Client: The target is an HPt domain-containing protein from Planctomycetaceae, possibly just one domain of it, and the binder is a nanobody.

Target sequence: MISTQNLEPVRSEYADDEDFAELLEMFAEEIPDRRQRLEAAFADQNIEEVKTLAHQLKGAGGGYGYPDLTVVAARLESACKELDSAAMQTHYEALHAYLARITH

Starting nanobody: QVQLVESGGGLVQAGGSLRLSCAASGSDGSNHPMGWYRQAPGKQRELVATINPDGLQLYADSVKGRFTISRDNAKNTVYLQMNSLKPEDTAVYYCRHFDVGPKKRPTYWGQGTQVTVSS

This is the structural model for those sequences.
């Protein structure tokens, strides 16, 4: 199978804007904690917390210039709303992997 | 253009609390990230807290658990609740509006509000 894992860092659309440098750094520094919280919530089958984290990350995609984050997070949020276990697994894995690529 | 007015600073003893306000005009603050920075004498300005339109809150490690950022969209106002204040929190506090989207406007600093925490 061709791996869908992509380890290359994702750049924000605002990465070259000095006005956003500190904001983007703070966001990126928080990502490992958010990723760990998502992982713990998913392992605990805490669907409401997974949905909450996905919802927040969906909105953050626009504010911090990561439109693909919005797409991946929205898919997980929708799967949680529908209680679709197979889709939740798929989109959790995608979001979890995507978050590892956000670095400053 | 966005105009920002900070208020709520003052002198407080260590362990005390203050609530800062940032009134924004000329834009709908509910559609843009907002943040609080602080600058102590002789130091660089640092970002201490931000809030997204969807409510995502981020904090610098130095203030986590003590500061809470919030917004009141009806008043177009962002707040910084500062609890368990320490002398090292002494600084001028500034709020900042982050303009986003395809036609970004310049980001503006407010005038700032002084917070002094005595030991």
């Amino acid at each position: 199978m061709i791996s869908t894992q992509n380890l290359e860092p994702v750049r924000s659309e605002y990465a070259d804007d000095e006005d956003f440098a500190e904001l983007l750094e703070m966001f990126a520094e928080e990502i490992p904690d958010r990723r760990q919280r998502l992982e713990a919530a998913f392992a605990d089958q805490n669907i409401e917390e997974v949905k909450t984290l996905a919802h927040q990350l969906k909105g953050a995609g626009g504010g911090y210039g990561y439109p693909d984050l919005t797409v991946v997070a929205a898919r997980l949020e929708s799967a949680c709303k529908e209680l679709d276990s197979a889709a939740m697994q798929t989109h959790y894995e995608a979001l979890h992997a995507y978050l590892a690529r956000i670095t400053h | 253009q966005v105009q920002l007015v900070e208020s709520g600073g003052g002198l407080v003893q260590a362990g005390g609390s203050l609530r800062l306000s940032c009134a924004a005009s000329g834009s709908d603050g509910s559609n843009h990230p907002m943040g609080w920075y602080r600058q102590a004498p002789g130091k660089q300005r640092e970002l201490v807290a931000t809030i997204n339109p969807d409510g995502l809150q981020l904090y610098a490690d130095s203030v986590k658990g003590r500061f809470t950022i919030s917004r009141d969209n009806a008043k177009n106002t962002v707040y910084l609740q500062m609890n368990s204040l320490k002398p090292e929190d002494t600084a001028v506090y500034y709020c900042r509006h982050f303009d986003v989207g395809p036609k970004k406007r310049p980001t503006y600093w407010g005038q700032g509000t002084q917070v002094t925490v005595s030991s």

Where do they meet?

Consultant: On a mostly helical surface of the target, where hydrophobic side chains such as Phe20, Leu23 and Met26 lie among acidic residues and glycines. Numbering is sequential along each chain, with no antibody scheme. Every structure and change in binding here is computed, not measured.

Client: Each round alters the running best, initially the starting nanobody. Should Thr50 to Lys with Tyr59 to His be considered a gain-of-binding variant?

Consultant: No, it is predicted to lose binding heavily. Binder Thr50 rests against target Leu23, while binder Tyr59 only grazes the target. The variant has no reliable docked position. A charge beside that leucine may be costly, but neither substitution is tested alone.

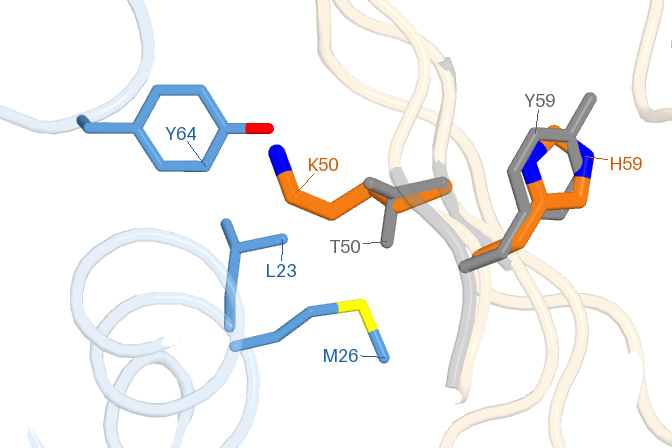
Thr50 to Lys and Tyr59 to His overlaid on the earlier pose, with old side chains gray, new ones orange, and target Leu23, Met26 and Tyr64 blue. Here and below, any dashes link polar atoms that lie close in one sampled model; the description keeps to bonds found in a majority of the models.

Client: Is Asp54 to Leu with Leu58 to Asn a downgrade from the running best?

Consultant: Yes, a large predicted downgrade, with no trustworthy pose. Binder Asp54 normally hydrogen-bonds to the backbone of target Gly59, and binder Leu58 nestles against target Met26, Phe27, Glu30 and Tyr64. A leucine side chain cannot make that bond, and asparagine probably suits the greasy patch poorly.

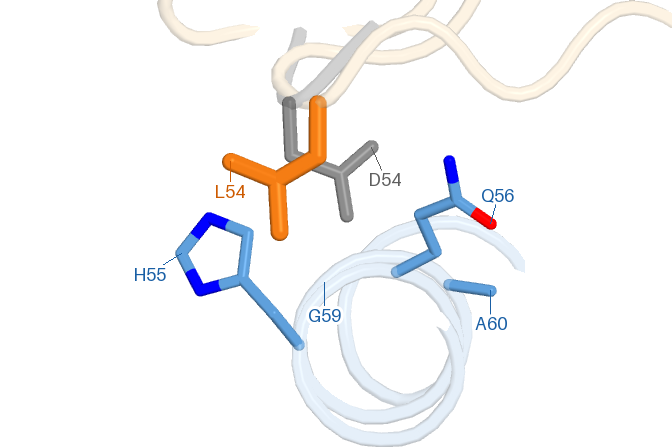
Asp54 to Leu beside target His55, Gln56, Gly59 and Ala60.

Client: Pro33 to Tyr with Gly101 to Val would impair recognition of the target. True?

Consultant: True, predicted recognition suffers. Binder Tyr33 keeps proline's contact with target Gly63 and adds Tyr64, but the backbone hydrogen bond to target Tyr14 shifts from binder position 101 to Val100. Binder Arg96 also loses its salt bridge to target Asp19. The rearrangement may cost more than the added contact returns.

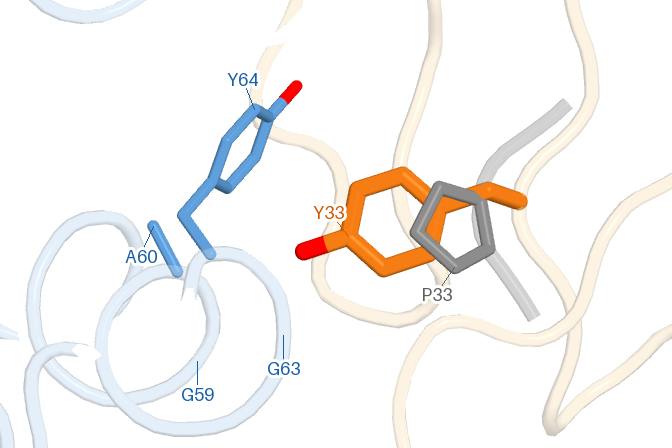
Pro33 to Tyr near target Gly63 and Tyr64.

Client: Judge Leu56 to Phe with Arg105 to Val: does binding drop?

Consultant: No, predicted binding climbs, and this becomes the running best. Binder Leu56, in CDR2, contacts only target Gln56, whereas phenylalanine also reaches target Phe27, Arg34, Ala60 and Tyr64. Binder position 105 makes no lasting contact either way. A broad ring filling space beside the target's aromatics is the likelier explanation, though the paired substitutions leave that unproven.

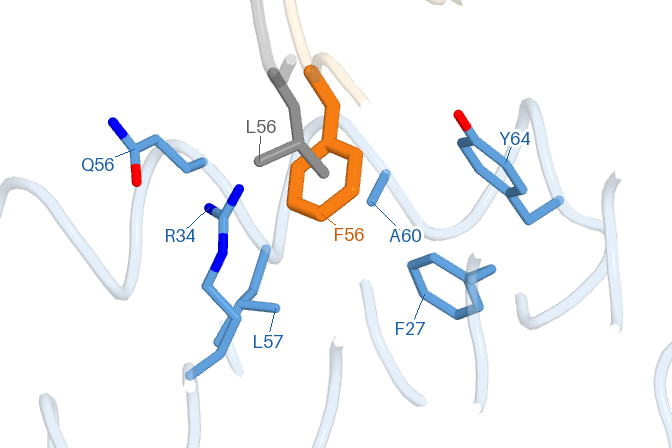
Leu56 to Phe among target Phe27, Arg34, Gln56, Ala60 and Tyr64.

Client: Does Thr50 to His with Thr107 to Asn count as a gain in binding?

Consultant: No, predicted binding is about neutral, so neither is kept. Binder His50 preserves threonine's contact with target Leu23 and hydrogen bond to Tyr64, and adds packing against that tyrosine. Binder Asn107 loses threonine's hydrogen bond to target Asp19. The effects may cancel, or both may be small.

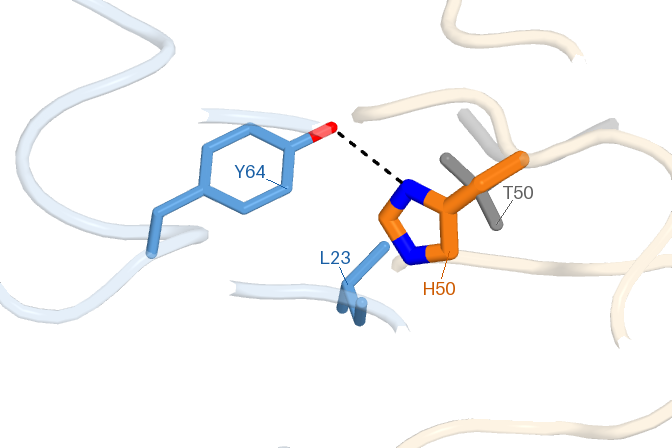
Thr50 to His beside target Leu23 and Tyr64.

Client: Should we consider Asn52 to Tyr with Phe98 to Tyr a downgrade?

Consultant: Yes, a severe one in the prediction, leaving no dependable complex. Binder Asn52 touches target Tyr64 and hydrogen-bonds to the Gly59 backbone, while binder Phe98 lies against target Phe20 and Leu23. Tyrosine could crowd the first site and bury an unsatisfied hydroxyl at the second.

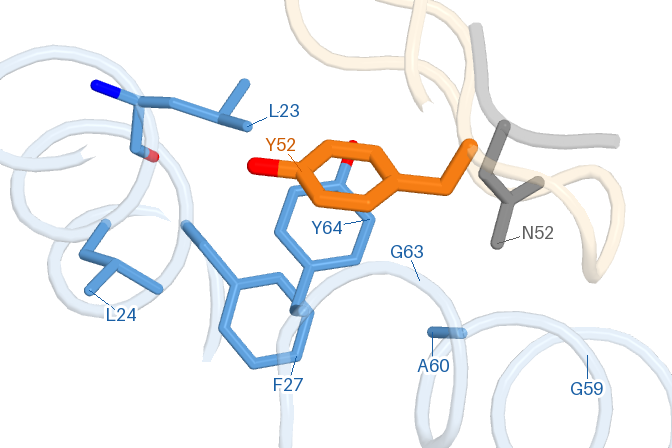
Asn52 to Tyr overlaid on the earlier pose, near target Phe27, Gly59 and Tyr64.

Client: Phe56 to Ile, Arg96 to Lys and Val100 to Ile would together impair recognition. True?

Consultant: True, modelled recognition is impaired. Binder Ile56 keeps target Arg34 and Gln56 but loses Phe27, Ala60 and Tyr64. Binder Lys96 retains the salt bridge to target Asp19, and binder Ile100 still meets target Tyr14 and Phe20, so suspicion falls on the missing ring.

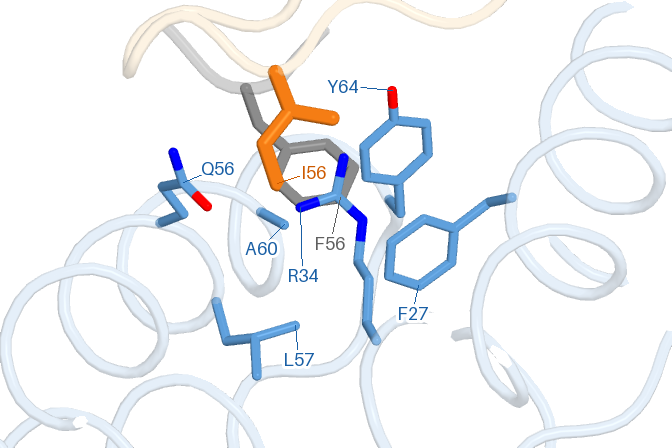
Phe56 to Ile with target Phe27, Arg34, Gln56 and Ala60.

Client: Judge Asn52 to Asp with Phe56 to Gln: does binding fall?

Consultant: Yes, it is predicted to fall. Binder Asp52 loses the hydrogen bond to target Gly59, plausibly because aspartate lacks asparagine's donor group. Glutamine at binder position 56 touches only the target's Gln56, giving up the ring's wider packing. Either loss could matter.

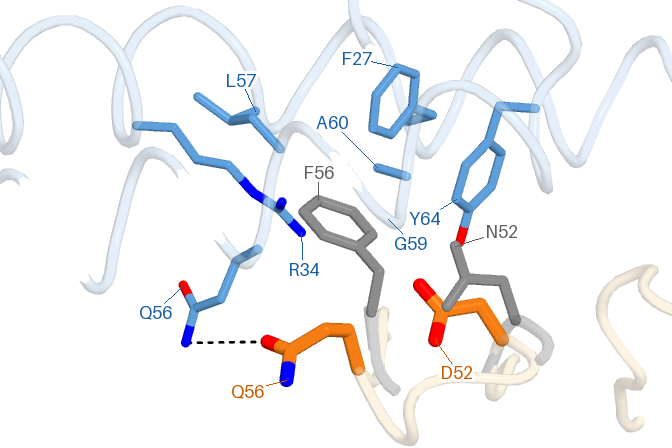
Phe56 to Gln and Asn52 to Asp near target Phe27, Gln56, Gly59 and Tyr64.

Client: Is Met34 to Thr with Asn52 to Thr a gain-of-binding variant?

Consultant: Yes, it gains predicted binding and becomes the running best. The direct contacts don't explain why: binder position 34 has no stable contact before or after, and binder Thr52 loses the bond to target Gly59 and merely brushes Tyr64. However, binder His32 and Pro33 now lean on target Gly63 and Tyr64 respectively, so CDR1 may settle more snugly.

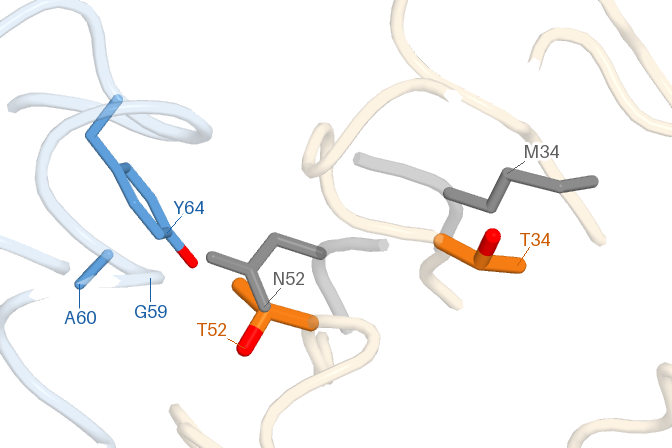
Asn52 to Thr and Met34 to Thr, with target Gly59, Ala60 and Tyr64.

Client: We would like to know whether His32 to Leu with Phe56 to Trp is a downgrade.

Consultant: Yes, a large computed downgrade. Binder His32 hydrogen-bonds to target Tyr14 and touches Gly63; leucine does neither, and neighbouring binder Pro33 loses its packing too. Binder Trp56 adds target Leu57 and Tyr64, but those contacts apparently cannot offset a detached CDR1, and its bulk might even contribute.

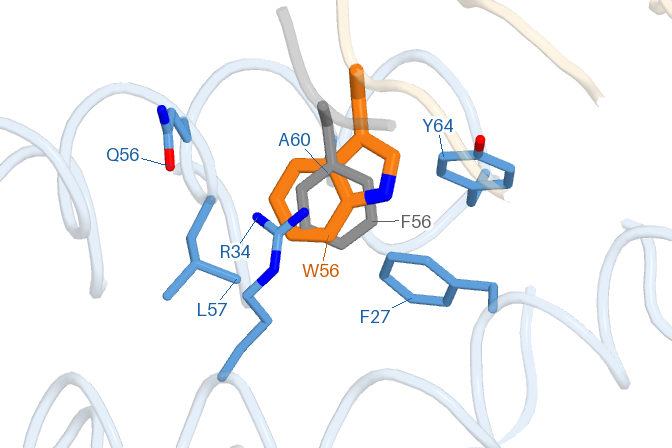
Phe56 to Trp among target Phe27, Arg34, Leu57 and Tyr64.

Client: His32 to Ser with Phe56 to Val would impair recognition. True?

Consultant: True, and the predicted damage is large. Binder Ser32 lets go of target Tyr14 and Gly63, while binder Val56 holds only target Gln56. Both side chains seem too short for their sites, and new CDR3 contacts do not rescue the variant.

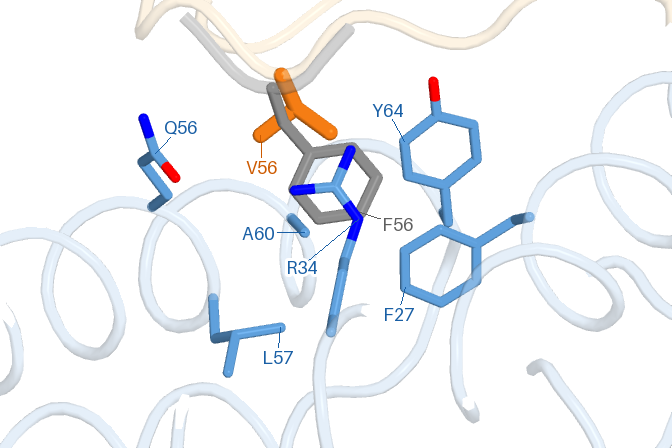
Phe56 to Val with target Phe27, Arg34, Gln56 and Ala60.

Client: Judge Asn31 to Ile, Pro33 to Ala and Gly55 to Ser: does binding drop?

Consultant: Yes, predicted binding drops sharply. Binder Pro33 sits against target Leu23, Gly63 and Tyr64, and alanine keeps none of them. Binder positions 31 and 55 are marginal before and after, so losing proline's rigid, nonpolar ring is a plausible cause.

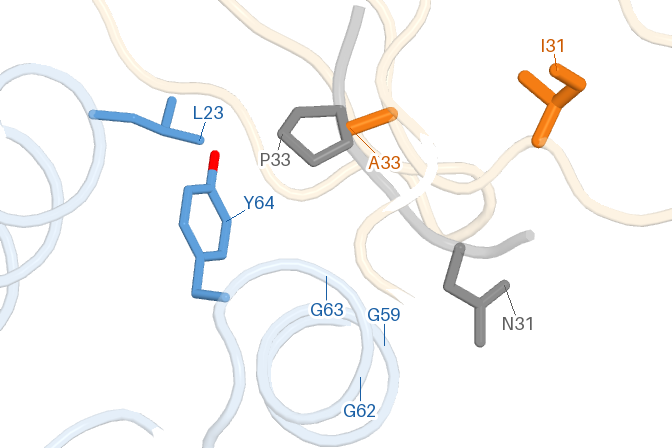
Pro33 to Ala and Asn31 to Ile near target Leu23, Gly63 and Tyr64.

Client: Should His32 to Pro, Thr50 to Trp and Leu58 to Tyr together be considered a gain?

Consultant: No, a heavy loss of binding is predicted, without any convincing placement. Proline cannot supply histidine's hydrogen bond to target Tyr14. The larger rings at binder positions 50 and 58 may also overfill the space around target Leu23, Phe27 and Tyr64.

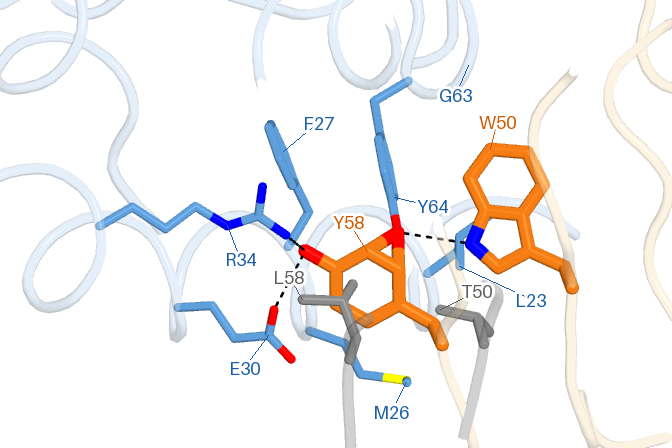
Leu58 to Tyr and Thr50 to Trp overlaid on the earlier pose, near target Leu23, Met26, Phe27 and Tyr64.

Client: Is His32 to Tyr with Gly55 to Ala a step down from the running best?

Consultant: Yes, a predicted step down. Binder Tyr32 loses histidine's hold on target Tyr14 and Gly63, and binder Pro33 slips off target Leu23 and Tyr64. Binder Ala55 loses only a glancing contact. Another polar ring seemingly cannot replace histidine, though removing glycine could also strain CDR2.

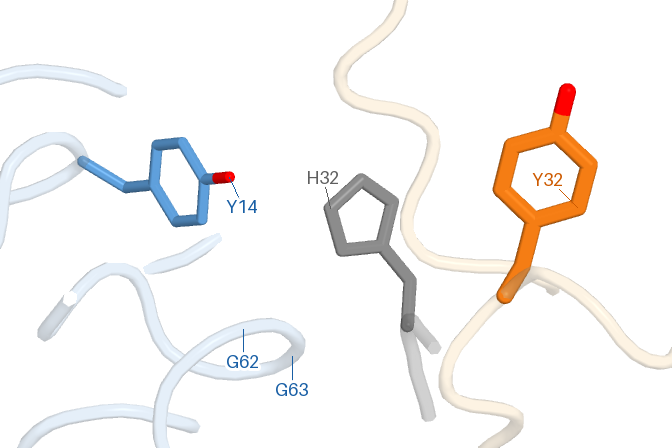
His32 to Tyr with target Tyr14, Gly62 and Gly63.

Client: Asn31 to Asp with Phe56 to Thr would impair recognition. True?

Consultant: True, recognition is expected to be much poorer. Binder Thr56 only skims the site phenylalanine fills and misses target Phe27, probably being too small and polar. Binder Asp31 loses asparagine's faint contact with the target's glycines, and nearby CDR1 packing thins.

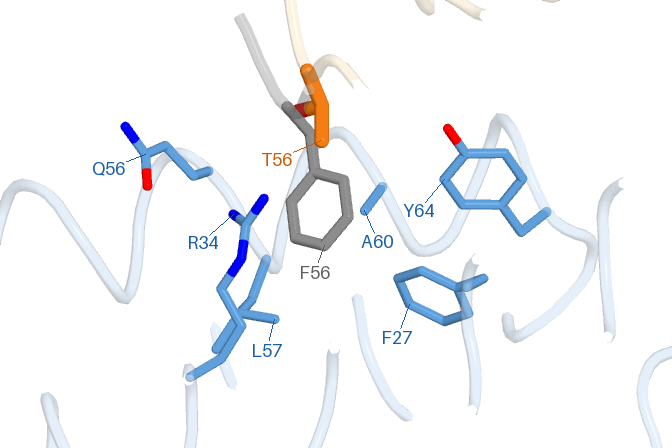
Phe56 to Thr with target Phe27, Arg34, Gln56 and Ala60.

Client: Judge Asp54 to Glu, Leu58 to Ile and Pro106 to Thr: does binding drop?

Consultant: No, modelled binding climbs, making this the running best. The longer binder Glu54 keeps target Gly59 and reaches His55. Binder Ile58 covers the same patch as leucine, and binder position 106 still has no settled contact. The binder's backbone also gains hydrogen bonds from Gly55 to target Gln56 and from Gly101 to target Tyr14, although contact between binder Leu47 and target Glu22 disappears. No single substitution can take the credit.

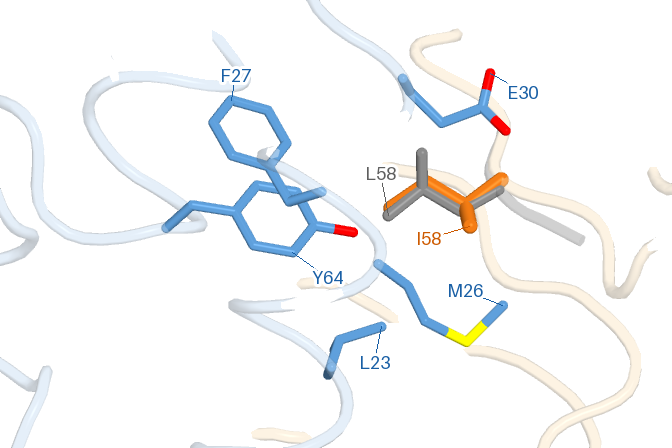
Leu58 to Ile against target Met26, Phe27, Glu30 and Tyr64.

Client: Would Thr50 to Leu, Phe56 to Leu and Val100 to Ile be a downgrade?

Consultant: Yes, a large predicted downgrade, with no credible bound arrangement. Binder Leu50 cannot make threonine's hydrogen bond to target Tyr64, and binder Leu56 has little reach in the starting design. Binder Ile100 preserves its contacts in an earlier round, making it the weaker suspect.

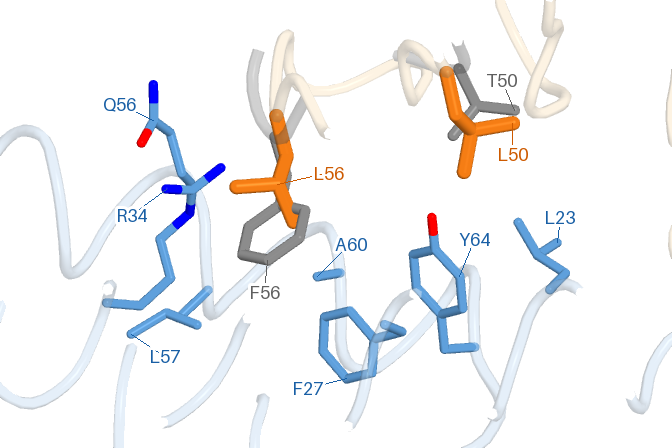
Phe56 to Leu and Thr50 to Leu near target Leu23, Phe27, Gln56 and Tyr64.

Client: Which design is best overall?

Consultant: The one carrying Met34 to Thr, Asn52 to Thr, Asp54 to Glu, Leu56 to Phe, Leu58 to Ile, Arg105 to Val and Pro106 to Thr. It is predicted to bind far better than the start, with a confidently modelled interface.

Final sequence: QVQLVESGGGLVQAGGSLRLSCAASGSDGSNHPTGWYRQAPGKQRELVATITPEGFQIYADSVKGRFTISRDNAKNTVYLQMNSLKPEDTAVYYCRHFDVGPKKVTTYWGQGTQVTVSS

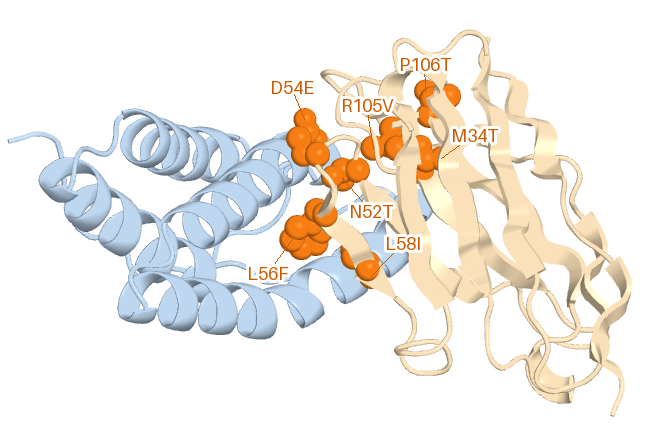
The final complex, with the target pale blue, the binder pale orange and side chains that differ from the start as orange spheres.

Client: What does this target want from a binder?

Consultant: In CDR2, the predictions favor phenylalanine at binder position 56, spanning target Phe27, Arg34 and Ala60, and a branched hydrophobic residue at binder 58, over target Met26 and Tyr64. Binder 50 suits a hydrogen-bonding partner for that tyrosine, threonine or histidine, and glutamate at binder 54 reaches target His55.

In CDR1, they favor keeping His32 and Pro33, although only the proline is among the final design's main contacts. In CDR3, nonpolar Phe98, Val100 and Val105 cover target Tyr14, Phe20 and Leu23, while binder Lys64 pairs with target Glu30.

They argue against smaller, nonaromatic residues at binder 56, and tryptophan there shows no benefit. Variants with lysine, leucine or tryptophan at binder 50, or asparagine or tyrosine at 58, also fare badly. Since every round combines substitutions, each preference remains an inference.